Side-chain swaps in a minibinder against a bacterial thioesterase domain-containing protein

The target is a bacterial thioesterase domain-containing protein, possibly a single domain of it: MTPLDKINALKMPFAELKGVTFTEATLDRVVASMTVRPDLCTLNHTLHGGAIMALADSVGAAATVINLPEDAKGTTTVESKTNFIGGAKEGSTVVATATPIHRGRRTQVWQTRVETDDGKLVAVVTQTQLVL

The starting binder is: SSEEEEEEADEIIEDMRRYGGSPFDEDYVRARIEVLEAILADEDMGLDDEDRELLRFLIQKFKEMLAALQ

Folding the sequences together gives this model.
């Protein structure tokens, strides 16, 4: 079973609700895309900051899950910090890419870059996962 | 053993300081205590005794930090 197959088998309800599609997965890199639907936007027709945070959370969690030790029961987020850099227009596509900062026995820290599909930086998210 | 869980708690806190990206000010420390207490209280998490011990050490250490900041 590939890492991507493993992520897709999770059927994470909130990722599915947002329309998150995982497109690449290795132990060192997880990539997903999401269409900026009207219901994910602010009144100004740009991707809502909460939706950006939720996208990054799903991608970082997926990255953590495929990197869990065999005897781990799961993972939970203890911190997530988002730096909002730019906007993404309604109707566009954003791409979230998670890479590891740290993979320890009981902690994993992932950085997720959220970009428009033409490469404009939207946000940088650092999240700390506890391994249980 | 209780010593192992305390050492793990210290390692986790060091990882959070080094890699987490947030300063350990009073608001940060309060928020971490609340998050960890919520995890410990959640009966649906499937925590075993070692997990609970680890969480108790984490909470204790953050409470000690909070007391020192006040």
């Amino acid at each position: 079973m590939t890492p991507l197959d493993k992520i897709n088998a999770l059927k994470m309800p909130f990722a599915e609700l947002k329309g998150v599609t995982f497109t690449e997965a290795t132990l060192d890199r997880v990539v997903a895309s999401m269409t900026v639907r009207p219901d994910l936007c602010t009144l100004n027709h740009t991707l809502h900051g909460g939706a950006i945070m939720a996208l990054a959370d799903s991608v970082g969690a997926a990255a953590t899950v495929i990197n869990l030790p065999e005897d781990a029961k799961g993972t939970t987020t203890v911190e997530s910090k988002t730096n909002f850099i730019g906007g993404a227009k309604e109707g566009s596509t954003v791409v979230a890419t998670a890479t590891p900062i740290h993979r320890g026995r009981r902690t994993q820290v992932w950085q997720t870059r959220v970009e428009t599909d033409d490469g404009k930086l939207v946000a940088v998210v650092t999240q700390t996962q506890l391994v249980l | 053993s209780s010593e192992e869980e305390e050492e793990e708690a210290d390692e986790i806190i060091e990882d959070m300081r080094r890699y987490g990206g947030s300063p350990f000010d009073e608001d940060y420390v309060r928020a971490r205590i609340e998050v960890l207490e919520a995890i410990l209280a959640d009966e649906d998490m499937g925590l075993d005794d070692e997990d609970r011990e680890l969480l108790r050490f984490l909470i204790q250490k953050f409470k000690e930090m909070l007391a020192a900041l006040q």

All structures and changes in binding here come from a computational model judging predicted interfaces, and none is measured.

Round 1 makes two swaps in the binder, p.Tyr19Val and p.Arg32Phe, and predicted association is disfavored relative to the starting design, which remains the parent. In the parent, Tyr19 on helix 1 rests against target Ile101, His102 and Val109, while Arg32 on helix 2 hydrogen-bonds to the backbone of target Val78. The variant cannot be placed reliably. Valine's shorter reach or phenylalanine's inability to donate that bond could be responsible.

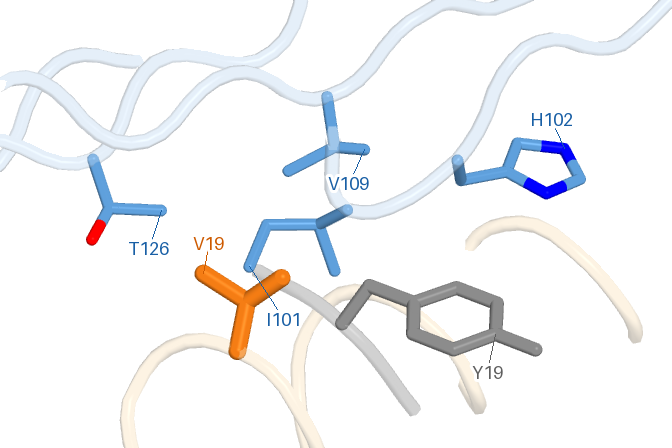
The p.Tyr19Val swap, with the old side chain gray, the new one orange, and target Ile101, His102, Val109 and Thr126 blue. Each close-up shows one of several predicted models, with close polar atoms joined by dashes; a bond that most other predictions lack is treated as absent in the text.

Round 2 assesses p.Ile12Gln, and the variant is predicted to bind less strongly than the parent. Ile12, on helix 1, nestles against target Arg106, Thr107 and Leu130. With glutamine there is no dependable model of the complex, but a polar amide plausibly suits the surface around Leu130 poorly. The swap is dropped.

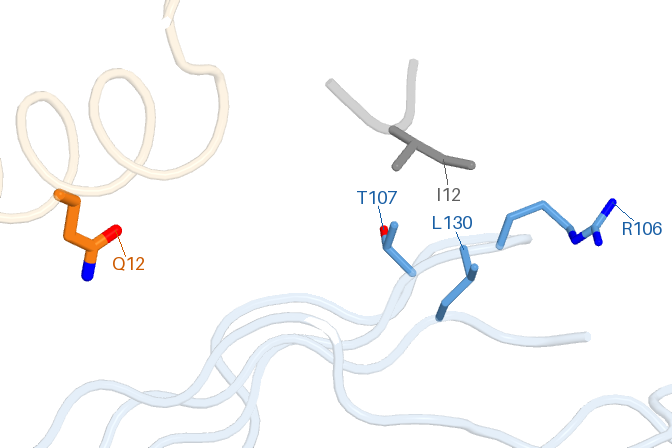
The p.Ile12Gln variant laid onto the parent's pose, beside target Arg106, Thr107 and Leu130.

Round 3 pairs p.Ile12Val with p.Leu47Ala, and in the model the mutant looks like an improvement. Val12 keeps target Thr107 and Leu130 but lets go of Arg106, against which binder Glu8 now packs. In the loop before helix 3, Ala47 gives up leucine's contact with target Leu132, and binder Asp51 loses its salt bridge to target Lys73. These changes, mostly losses, do not explain the gain, though valine does keep position 12 nonpolar and branched. Both swaps carry forward.

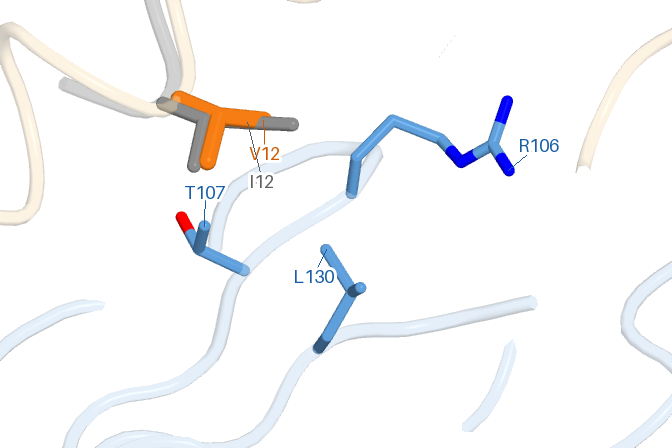
The p.Ile12Val swap with target Arg106, Thr107 and Leu130.

Round 4 brings p.Val12Phe and p.Met45Leu, which on this prediction would make binding far weaker. In the parent, Val12 meets target Thr107 and Leu130, and the loop residue Met45 meets target Leu132. The variant's position is too uncertain to read contacts from. An aromatic ring may be too bulky for a site that accepts valine and isoleucine, although the loop swap could share the blame. Neither is kept.

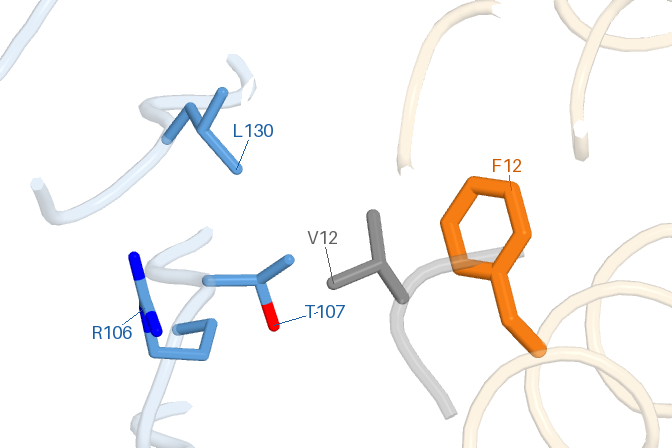
The p.Val12Phe variant laid onto the parent's pose, beside target Arg106, Thr107 and Leu130.

In round 5 the binder carries p.Leu36Phe, and its modelled association is favored over the parent's. Leu36, on helix 2, has no lasting contact with the target, whereas Phe36 lies against target Val78. The larger ring probably bridges a gap to this nonpolar strand residue, outweighing the loss of binder Arg32's hydrogen bond to the same valine's backbone. This variant becomes the parent.

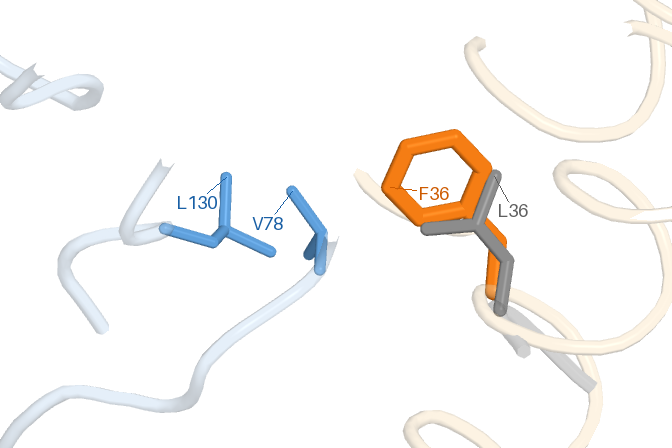
The p.Leu36Phe swap with target Val78 and Leu130.

Round 6 tests p.Val35Thr with p.Asp51Asn, and the variant is expected to bind more strongly than the parent. Thr35, similar in shape to valine, stays against target Val78. On helix 3, Asn51 replaces a salt bridge to target Arg106 with a hydrogen bond and still touches target Leu132, while binder Leu54 loses contact with that arginine. A charge at position 51 thus seems dispensable, but neither swap can be credited separately. Both are kept.

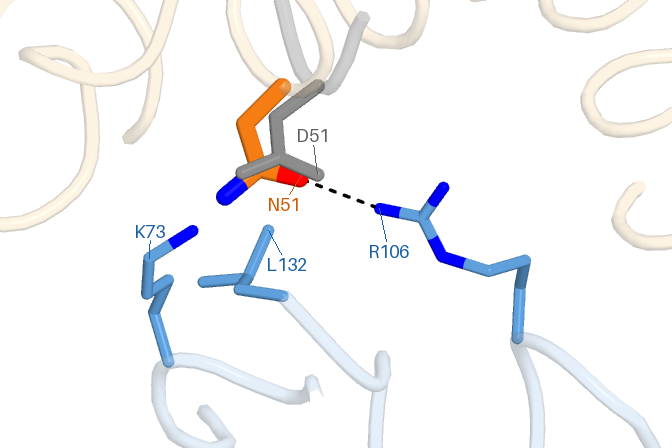
The p.Asp51Asn swap with target Lys73, Arg106 and Leu132.

Round 7 combines p.Tyr19Asn and p.Ser22His, and the computed result looks like a large step backward. Asn19 still meets target Ile101, His102 and Val109, but a small amide presumably covers them less well than tyrosine's ring. In the following loop, Ser22 hydrogen-bonds to target Glu79, which His22 only grazes. Either change could account for the drop, and the parent stands.

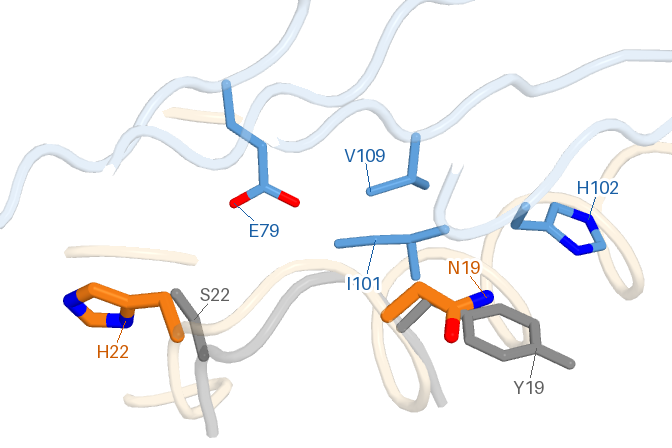
The p.Tyr19Asn and p.Ser22His swaps with target Glu79, Ile101, His102 and Val109.

Round 8 tries p.Asp44Ala, which on this prediction would leave binding about the same. Neither aspartate nor alanine at this binder loop position holds a contact with the target, which fits the indifference. The swap is not adopted.

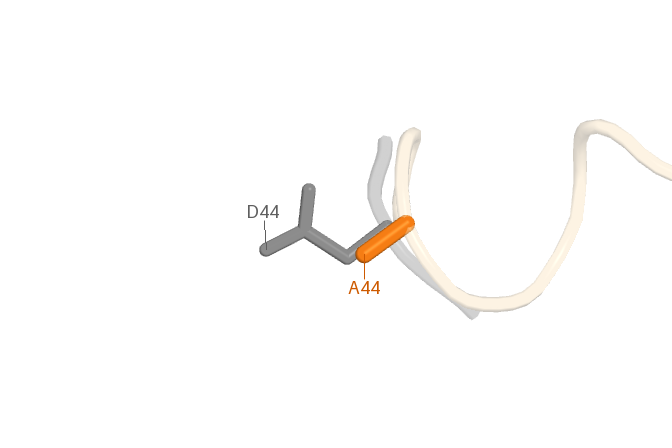
The p.Asp44Ala swap, with no target residue near enough to draw.

For the round 9 binder, carrying p.Glu8Leu and p.Met16Glu on helix 1, predicted association is heavily disfavored relative to the parent. Glu8 lies along target Arg105 and Arg106 and forms salt bridges with both, while Met16 brushes target Val78 and Thr128. No trustworthy arrangement emerges for the variant. Leucine offers the arginines no polar partner, and glutamate at 16 may bury an unpaired charge, so both swaps are suspect. Both are discarded.

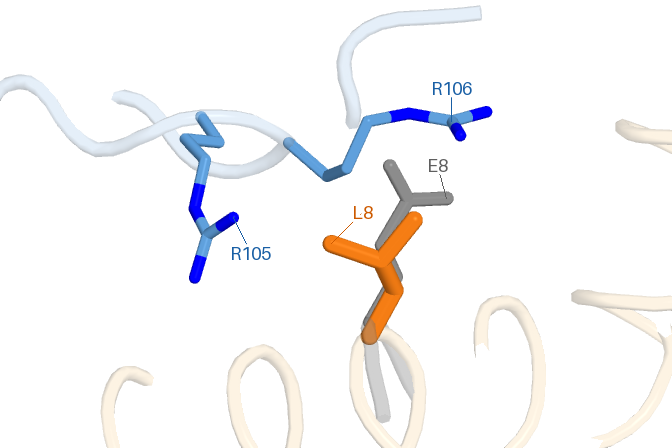
The p.Glu8Leu swap with target Arg105 and Arg106.

Round 10 assesses p.Gly20Ser with p.Ala47Leu, and the variant is computed to bind more strongly than the parent. In the binder's first loop, Gly20 lightly touches target Glu79, Thr126 and Thr128, and serine adds an equally faint contact with target Val109. Leu47, the original residue, recovers its packing against target Leu132. That nonpolar contact is a plausible source of the gain, though the swaps are not tested apart. Both enter the parent.

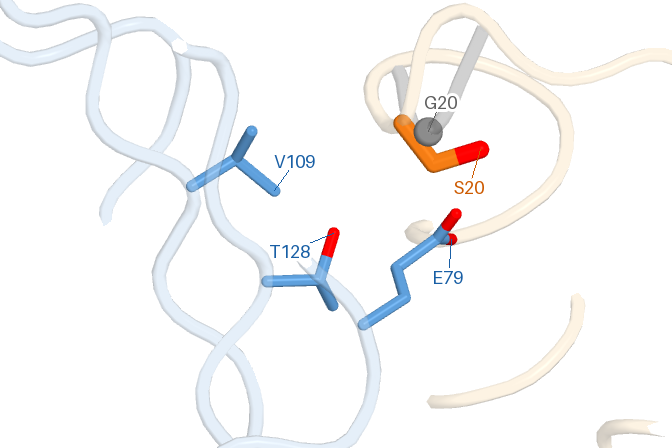
The p.Gly20Ser swap with target Glu79, Val109 and Thr128.

Round 11 introduces p.Glu11Lys and p.Asp48Ser, and as modelled the mutant looks like a step backward. Glu11 on helix 1 forms a salt bridge with target Arg105, whereas Lys11 merely skims target His102. In the loop, Ser48 forfeits aspartate's bridge to target Lys73. Binder Glu5 picks up a bridge to target Arg106, apparently too little to compensate. The parent is unchanged.

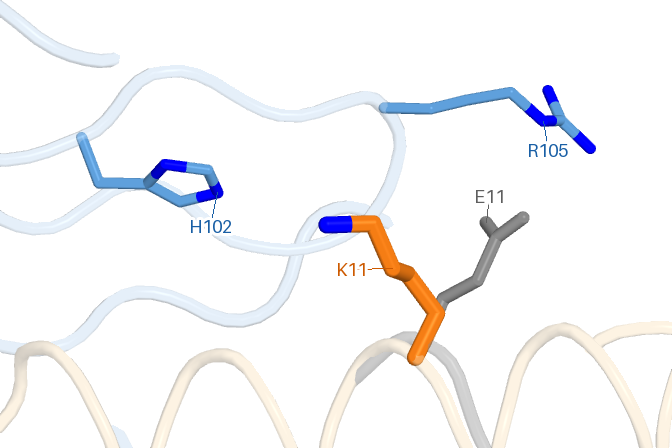
The p.Glu11Lys swap with target His102 and Arg105.

Round 12 makes p.Phe57Ala, which on this prediction would weaken binding. Neither side chain at this helix 3 position steadily engages the target, so the contacts offer no explanation. The ring may instead support the binder's own fold. Phe57 stays.

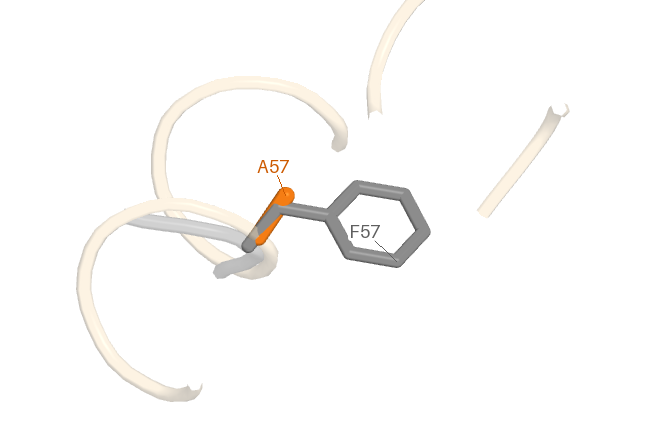
The p.Phe57Ala swap, with no target residue within drawing range.

With p.Met65Ala in round 13, computed association is favored over the parent's. Position 65, on helix 3, has no persistent target contact before or after. Elsewhere, binder Arg32 gains a salt bridge to target Glu79, and binder Leu58 settles against target Leu130. The smaller side chain may let the helices seat differently, an indirect effect. Ala65 carries forward.

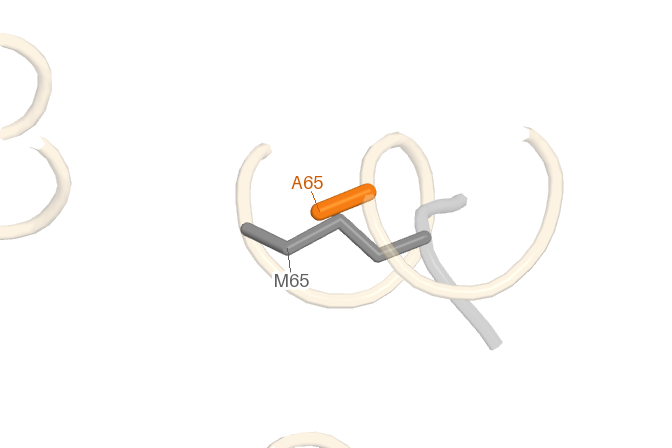
The p.Met65Ala swap, with no target residue close enough to show.

Round 14 assesses p.Glu4Lys, and the variant is predicted to bind about as strongly as the parent. Neither residue has a regular target partner from this spot early in helix 1, which probably explains why reversing the charge matters so little. The parent keeps Glu4.

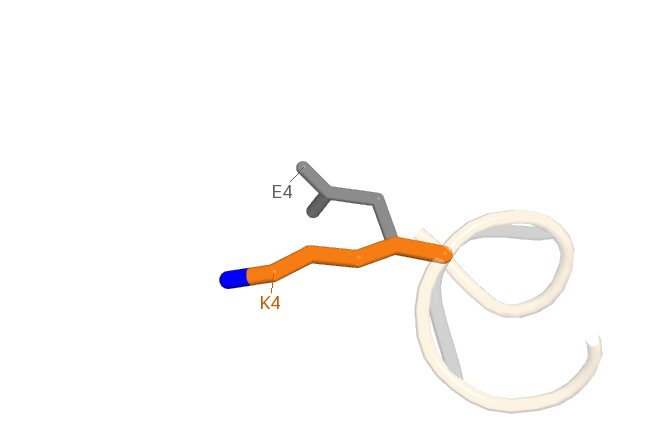
The p.Glu4Lys swap, with no target residue near enough to appear.

Round 15 pairs p.Glu11Arg with p.Ile39Val, and in the prediction the mutant looks like a setback. Arg11 loses glutamate's salt bridge to target Arg105. On helix 2, Ile39 grazes target Thr76 and Val78, while Val39 grazes only the threonine. Binder Glu5 gains a bridge to target Arg106, but binder Arg32 loses its bridge to target Glu79. Both variants with a positive residue at 11 fare worse, suggesting that an acid suits the site, though each includes a second swap. Neither swap is retained.

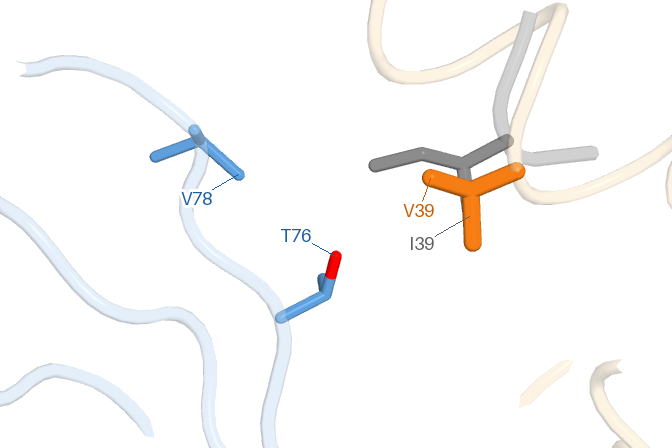
The p.Ile39Val swap with target Thr76 and Val78.

Round 16 combines p.Glu8His, p.Asp27Ala and p.Asp44Ala, which on this prediction would make binding stronger. His8 still lies against target Arg105 and Arg106, with hydrogen bonds in place of salt bridges, something leucine could not offer. Binder positions 27, on helix 2, and 44 have no stable target contact either way. Binder Glu5 gains a bridge to target Arg106, and binder Met45 now meets target Thr76. Since p.Asp44Ala alone is neutral on an earlier parent, the other swaps are likelier contributors, but they cannot be separated. All three are kept.

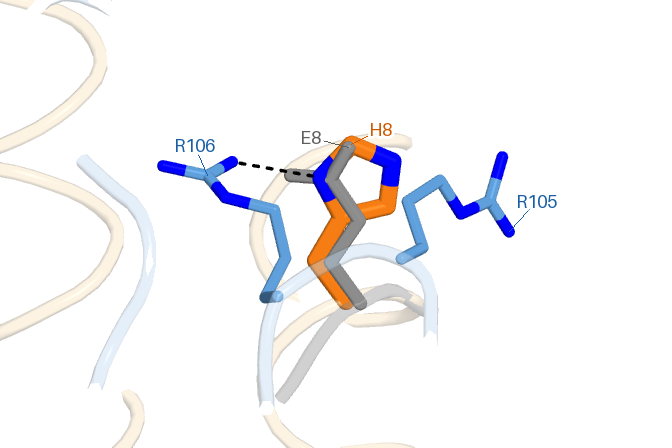
The p.Glu8His swap with target Arg105 and Arg106.

That variant is the best overall, with a confidently modelled interface and predicted binding far better than at the start: SSEEEEEHADEVIEDMRRYSGSPFDEAYVRARIETFEAILADEAMGLDDENRELLRFLIQKFKEALAALQ

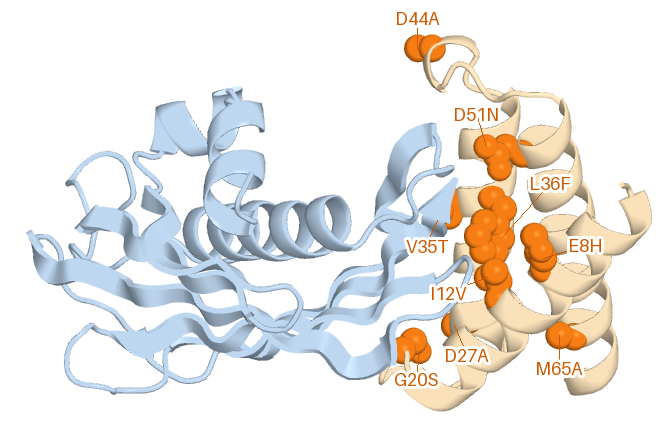
The final complex, with the target pale blue, the binder pale orange, and side chains that differ from the start as orange spheres.

The predictions favor a binder that meets the target's basic residues with acids or hydrogen-bonding groups. Binder Glu5, Glu7, His8, Glu11 and Asn51 serve the target loop bearing Arg105 and Arg106, and binder Asp48 pairs with target Lys73. Further hydrogen bonds run from binder Asp15 to target His102 and Thr107, from binder Ser22 and Tyr28 to target Glu79, and from the backbone of binder Gly21 to target Lys81, although positions 15, 21 and 28 are never varied.

Along the target's strands, the predictions favor side chains sized to fit: a compact aliphatic residue at binder position 12 against Leu130, tyrosine at 19 over Ile101 and His102, phenylalanine at 36 beside a small branched residue at 35 on Val78, and leucine at 47 on Leu132. Away from the interface, they prefer binder Phe57 and Ala65. They disfavor glutamine at 12 and, on the less certain evidence of paired swaps, a bulky ring at 12, a small residue at 19, histidine at 22, leucine at 8, an acid at 16, a positive charge at 11 and loss of the acid at 48.